Biochemist: How does a minibinder grip a helical surface that mixes aromatic and aliphatic side chains with charged ones? That is the problem posed by this post-transcriptional regulator from Jeotgalibaca.

The target is: MAEENTDFYEELRPWFELKVSEFSKEGYSNIETDDLILCFKSFVWKHSIPSYYYQQVADILNASVNQYFDYKSLEAQVYNVSSLEEINFEEFF

The 92-residue starting binder is: PAKKKPGMKLTPADRKIIEAAAKYYEKKIPKTRRIIKALEEGYDEVLKHGDGLSPQGKKDFLDKLKTKREEAKAELARAIEIYNLAKALLAQ

In silico complex, binder last:
Amino acid sequence: MAEENTDFYEELRPWFELKVSEFSKEGYSNIETDDLILCFKSFVWKHSIPSYYYQQVADILNASVNQYFDYKSLEAQVYNVSSLEEINFEEFF
Amino acid sequence: PAKKKPGMKLTPADRKIIEAAAKYYEKKIPKTRRIIKALEEGYDEVLKHGDGLSPQGKKDFLDKLKTKREEAKAELARAIEIYNLAKALLAQ
Repeated sequence: MAEENTDFYEELRPWFELKVSEFSKEGYSNIETDDLILCFKSFVWKHSIPSYYYQQVADILNASVNQYFDYKSLEAQVYNVSSLEEINFEEFF
Repeated sequence: PAKKKPGMKLTPADRKIIEAAAKYYEKKIPKTRRIIKALEEGYDEVLKHGDGLSPQGKKDFLDKLKTKREEAKAELARAIEIYNLAKALLAQ
């Protein structure tokens, strides 16, 4: 289960490495291969992975820095909303 | 253009810069080789098994992979050249 997912993403790793290299050329050299893989595992392909290899490759090659930061921003927004809700309820009571 | 004499000693500051470059390219070269291999294997895979693509879509994807492969090969050549130069300078 987890090992199968790891083997699948390890087989695709060179494509993620290529994309990260392209991000670095765009000025985002602090995005690492494992960061992009996690973004795909937890956001882009969370619910569904394309059946065909060429579709998987196309998704990786078409990924953008904006898509990556949309993931990071959404994660942060969920955290901040939860913190505000906890504070507000406690203060009123 | 600099007139360099063979065997000139590097200053400590110059040596530090060249060592950093060598370390960077030492990691970049094998990574770029893996990327080129993936591009070559991916090209062959799409050629043989890209049945889900229209003829034009298949051509466009193959052309994209070919372009990325040529770019990666040029990057590899530059990285090897810089790495070899850095290693030669550090050996002085």

Structural biologist: It has to cover the oily groups while leaving the charges with partners or water. This binder approaches with two helices and the loop between them. All the structures and binding effects we discuss are computed predictions, not measurements.

Biochemist: Take the start as the parent sequence. Its Lys64 hydrogen-bonds to target Asn62, and its Lys68 pairs with target Glu22 while touching Leu61. What is the outcome of Lys64→Ala/Lys68→Ile?

Structural biologist: A large predicted reduction in binding, with no reliable bound arrangement. Losing both polar links may be responsible, but their shares can't be separated.

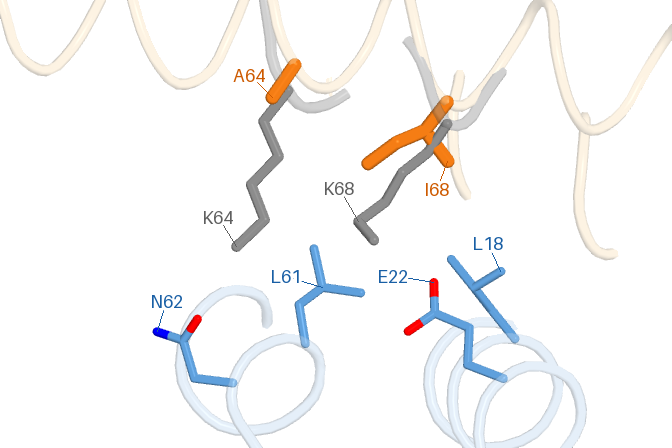
Lys64→Ala/Lys68→Ile overlaid on the parent's pose near target Leu18, Glu22, Leu61 and Asn62, with old side chains gray, new ones orange and target residues blue. The close-ups each come from a single predicted structure, whose polar contacts are dashed; the text goes by what most predictions agree on, which may be fewer bonds.

Biochemist: Gly42, in the binder's first helix, just grazes target Trp15 and Tyr53. Is binding lost with Gly42→Lys?

Structural biologist: Predicted binding declines sharply, and the binder's placement becomes uncertain. Glycine probably lets the helix approach those rings, leaving no room for lysine.

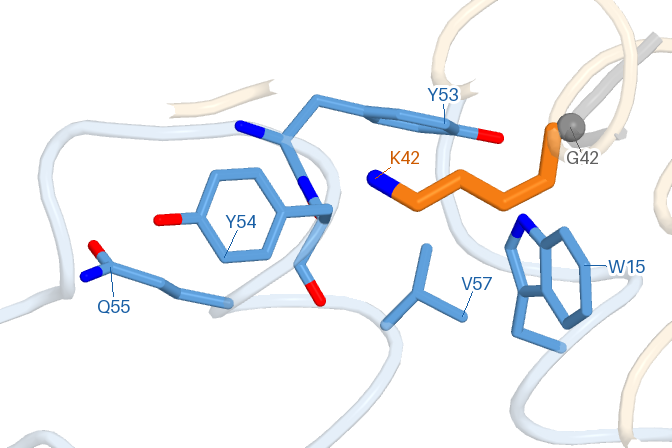
Gly42→Lys overlaid on the parent's pose near target Trp15, Tyr53, Tyr54 and Val57.

Biochemist: The binder's loop residue Leu53 rests on target Tyr54. If the parent sequence acquires Leu53→Val, which way does binding move?

Structural biologist: Probably nowhere; the prediction stays flat, so leucine remains. Valine still meets that tyrosine, and binder Val46 joins in, perhaps compensating for the shorter side chain.

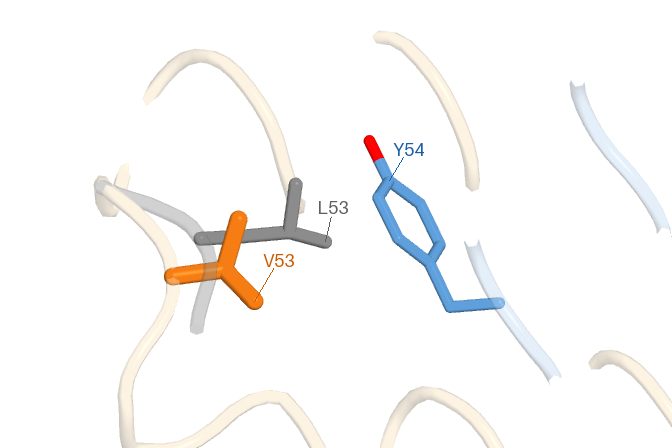
Leu53→Val beside target Tyr54.

Biochemist: Ala38, in the binder's first helix, lies against target Pro14 and Trp15. Would Ala38→Leu disrupt binding?

Structural biologist: Yes, predicted binding is badly disrupted, and no dependable complex emerges. A methyl group apparently fits where leucine, however hydrophobic, is too large.

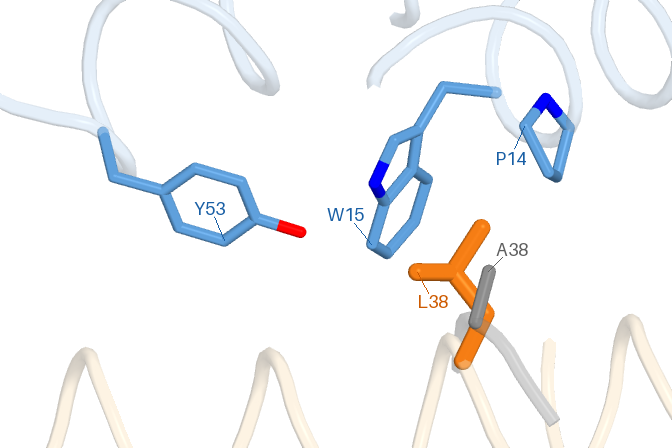
Ala38→Leu beside target Pro14, Trp15 and Tyr53.

Biochemist: Next door, binder Leu39 also leans on target Trp15. Is Leu39→Trp bad news for binding?

Structural biologist: Yes, modelled binding suffers greatly. There is no trustworthy arrangement to inspect, but a bulky indole could crowd the target's own tryptophan.

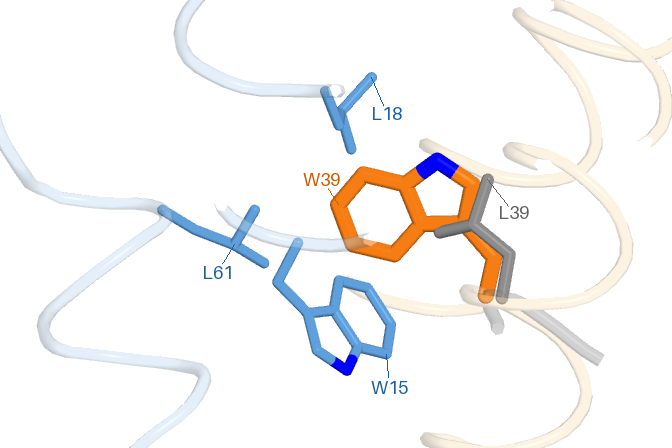
Leu39→Trp beside target Trp15, Leu18 and Leu61.

Biochemist: Earlier in that helix, binder Lys31 lies along target Glu17. Does Lys31→Asn weaken the interaction?

Structural biologist: Yes, it weakens the predicted interaction and leaves the docking uncertain. Asparagine may be too short and polar to replace the packing surface of lysine's methylene groups.

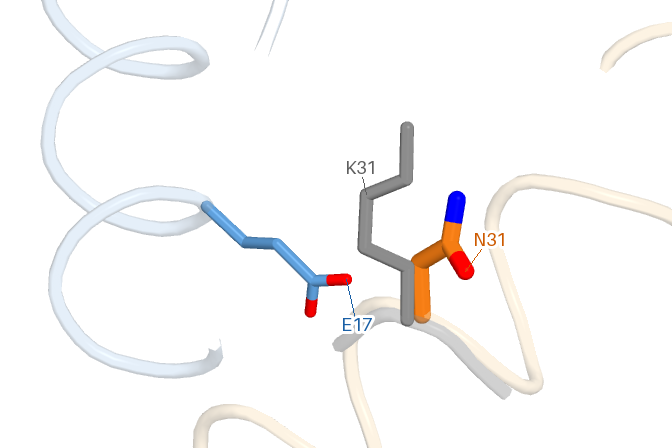
Lys31→Asn beside target Glu17.

Biochemist: Back to binder Ala38 and Gly42, which both sit by target Trp15. What is the outcome of Ala38→Thr/Gly42→Ile?

Structural biologist: A steep reduction in computed binding, without a settled pose. Both replacements branch close to the backbone, and either might hold the helix away from the target.

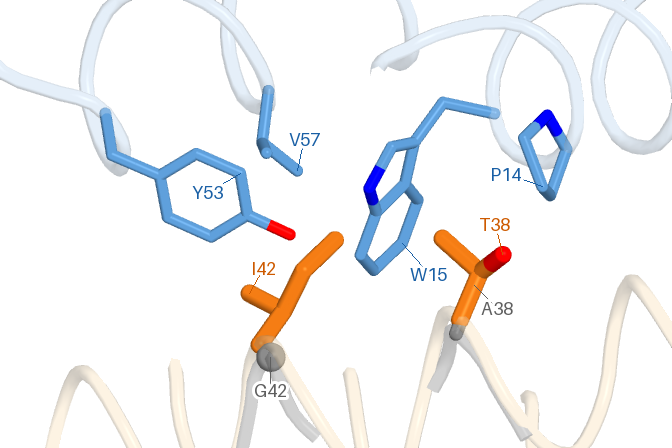
Ala38→Thr/Gly42→Ile overlaid on the parent's pose near target Pro14, Trp15, Tyr53 and Val57.

Biochemist: On the binder's first helix, Lys28 only brushes target Ser21, while Leu39 contacts target Trp15. Is binding lost with Lys28→Asn/Leu39→Ser?

Structural biologist: It is expected to decline heavily, and the new contacts can't be assigned. I suspect serine leaves the tryptophan poorly covered, though this variant doesn't isolate that replacement.

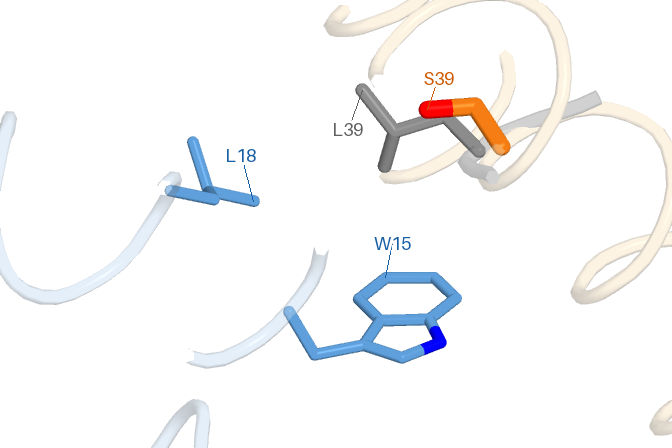
Leu39→Ser overlaid on the parent's pose near target Trp15 and Leu18.

Biochemist: In the same helix, binder Arg34 forms a salt bridge with target Glu17, and binder Gly42 skims the target's rings. With Arg34→Thr/Gly42→Val, which way would binding move?

Structural biologist: Downward, the prediction says, with no clear bound geometry. A lost charge pair, crowding by valine, or both could account for it.

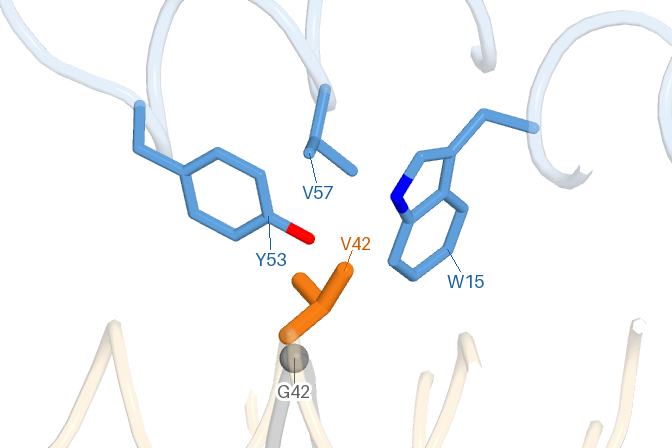
Gly42→Val from the double variant, overlaid on the parent's pose near target Trp15, Tyr53 and Val57.

Biochemist: Would Gly42→Val alone, at that spot by target Trp15 and Tyr53, disrupt binding?

Structural biologist: Yes, severely in the model, again without a reliable complex. Valine is enough to do harm, probably through crowding. Why the double variant fares less badly is unexplained.

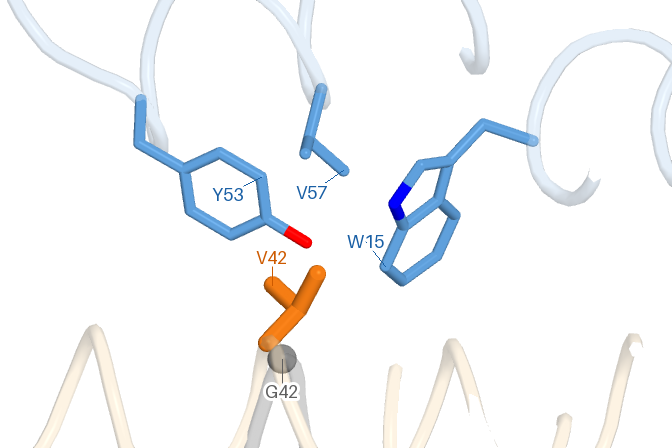
Gly42→Val overlaid on the parent's pose near target Trp15, Tyr53 and Val57.

Biochemist: Leu39→Arg/Gly42→Ala replaces two binder neighbours of target Trp15. Is that bad news?

Structural biologist: Yes, predicted binding suffers badly, and the binder finds no convincing position. Burying arginine's charge would be costly, and even alanine might be cramped, but neither can be blamed individually.

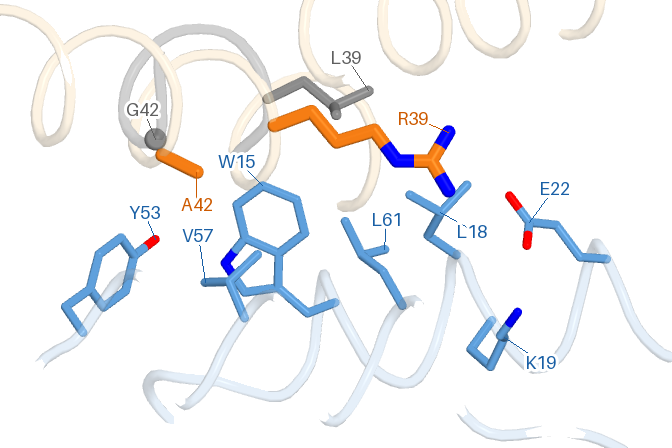
Leu39→Arg/Gly42→Ala overlaid on the parent's pose near target Trp15, Leu18, Glu22, Tyr53 and Val57.

Biochemist: Binder Lys31 touches target Glu17, and farther along the helix, binder Glu45 touches target Tyr53. Does Lys31→Ile/Glu45→Asn weaken the interaction?

Structural biologist: No, the predicted interaction tightens greatly, and this variant becomes the parent sequence. Both new residues keep those contacts. Binder Asn45 adds a hydrogen bond to the backbone of target Tyr54, and binder Arg34 now also rests against target Pro14.

Isoleucine may offer a firmer packing surface than flexible lysine, while a bond to the target's backbone could fix the helix in place. The gain belongs to the pair.

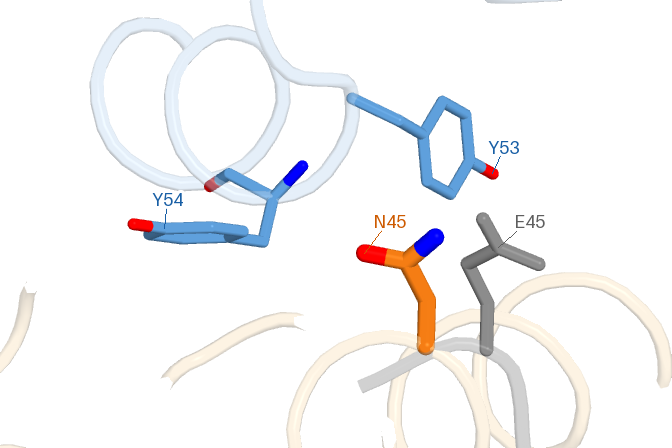
Glu45→Asn beside target Tyr53 and Tyr54.

Biochemist: Glu41, in the binder's first helix, has no lasting contact with the target. What is the outcome of Glu41→Lys?

Structural biologist: A predicted improvement, which is carried into the parent sequence. Lysine lies against target Tyr53, and its long chain and positive tip suit an aromatic ring. Reversing the charge may also help near target Glu11, although no salt bridge appears.

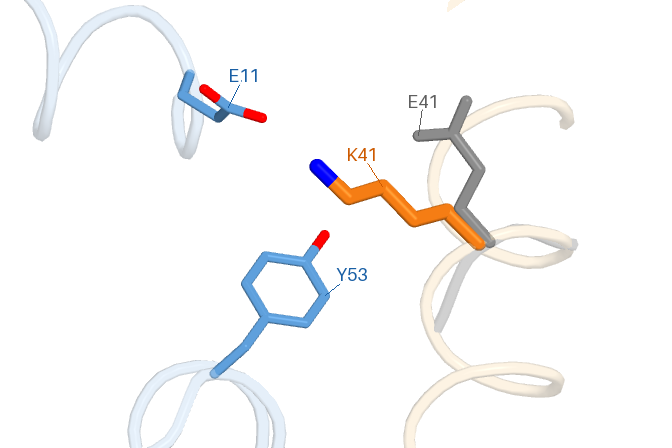
Glu41→Lys beside target Glu11 and Tyr53.

Biochemist: Binder Ile31 now sits against target Glu17, while binder His49, late in the first helix, scarcely reaches target Tyr54. Is binding lost with Ile31→His/His49→Trp?

Structural biologist: Computed binding declines steeply. Yet histidine keeps the packing and hydrogen-bonds to that glutamate, and tryptophan settles against the tyrosine. The contacts don't explain the decline, a reminder that added contacts need not make a better design.

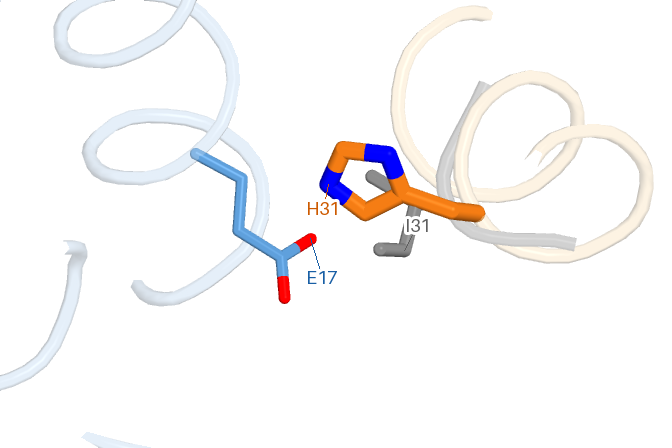
Ile31→His beside target Glu17.

Biochemist: In this parent sequence, Leu39 touches target Trp15 and Leu18, and the second helix's Lys68 meets target Glu22 and Leu61. Which way would Leu39→Arg/Lys68→Arg move binding?

Structural biologist: Far downward, by prediction, with no credible docking. The lysine replacement preserves charge, so arginine in leucine's hydrophobic spot is the likelier culprit. That is an inference, though every variant replacing binder Leu39 has fared poorly.

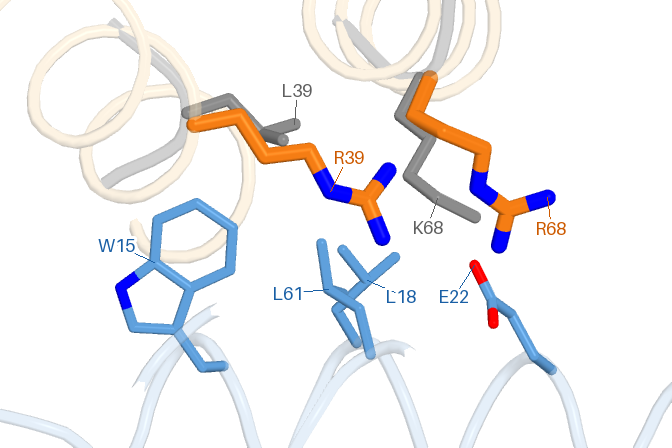
Leu39→Arg/Lys68→Arg overlaid on the parent's pose near target Trp15, Leu18, Glu22 and Leu61.

Biochemist: Would Lys68→Tyr, replacing the binder's salt-bridge partner for target Glu22, disrupt binding?

Structural biologist: No, modelled binding looks undisturbed, and the parent sequence keeps lysine. Tyrosine hydrogen-bonds to target Glu22 and lies against it, Leu18 and Leu61. Broader packing plausibly makes up for the missing charge pair.

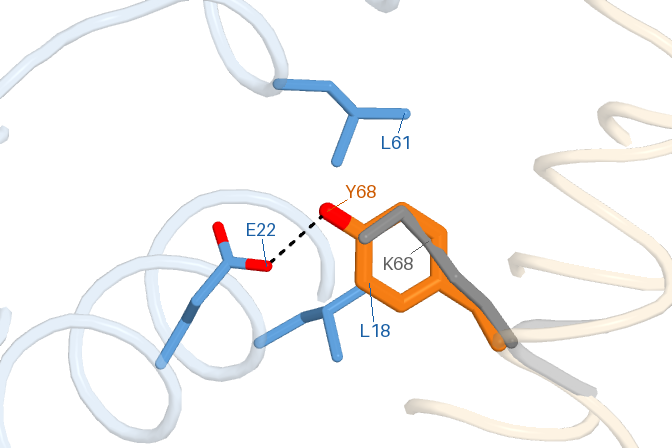
Lys68→Tyr beside target Leu18, Glu22 and Leu61.

Biochemist: Binder Asn45 engages target Tyr53 and the Tyr54 backbone, while binder Lys64, in the second helix, bonds to target Asn62. Is Asn45→Asp/Lys64→Glu bad news?

Structural biologist: No, the prediction is neutral, and neither replacement is kept. Aspartate, shaped much like asparagine, preserves both contacts. Glutamate loses lysine's hydrogen bond and merely grazes target Leu61, suggesting that bond is dispensable.

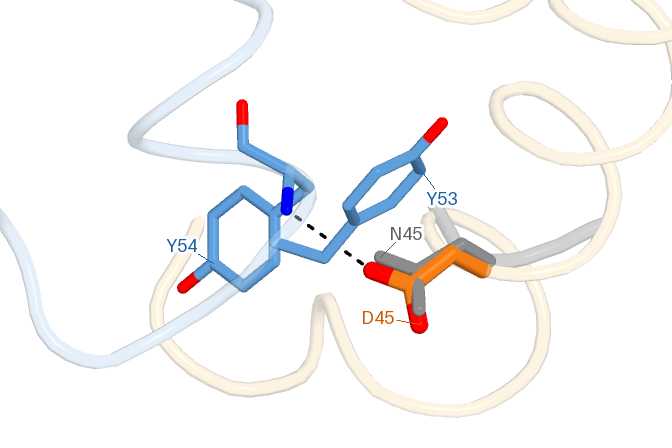
Asn45→Asp beside target Tyr53 and Tyr54.

Biochemist: On the binder's second helix, Glu75 pairs with target Lys25, and Lys64 still bonds to target Asn62. Does Lys64→Glu/Glu75→Asp weaken the interaction?

Structural biologist: No, the computed interaction is essentially unaffected, so the parent sequence stands. The shorter aspartate still makes the salt bridge, and binder Glu64 again gives up the hydrogen bond at little apparent cost.

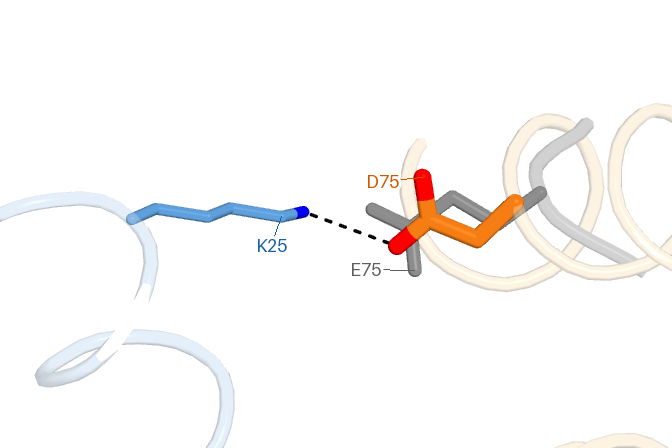
Glu75→Asp beside target Lys25.

Biochemist: Which variant is best overall?

Structural biologist: The one carrying Lys31→Ile/Glu41→Lys/Glu45→Asn. It is predicted to bind far better than the start, with a confidently modelled interface.

Its sequence is: PAKKKPGMKLTPADRKIIEAAAKYYEKKIPITRRIIKALEKGYDNVLKHGDGLSPQGKKDFLDKLKTKREEAKAELARAIEIYNLAKALLAQ

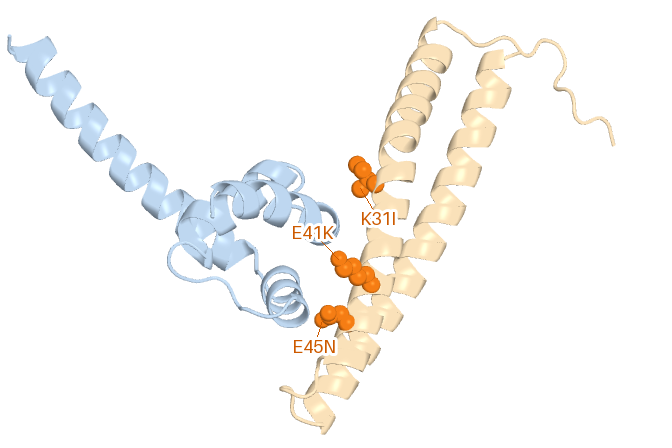
The whole final complex, with the target pale blue, the binder pale orange and the side chains that differ from the start as orange spheres.

Biochemist: So what does this target want from a binder?

Structural biologist: The predictions favor a close fit around target Trp15, with alanine at binder position 38, leucine at 39 and glycine at 42. Flanking that core, they favor binder Ile31 together with Asn45, where aspartate also seems able to bond to the target backbone, and Lys41 against target Tyr53.

Binder Ile35, Phe61 and Leu65 supply further packing, though no variant tests them, and leucine or valine serves at binder position 53. The target's charges find partners in binder Arg34, an acidic residue at 75, and either lysine or a hydrogen-bonding tyrosine at 68. Binder position 64 looks tolerant.

The predictions argue against asparagine at binder position 31 and, more strongly, against adding bulk at 38 or 42 or trading Leu39 for a much larger, small polar or charged side chain.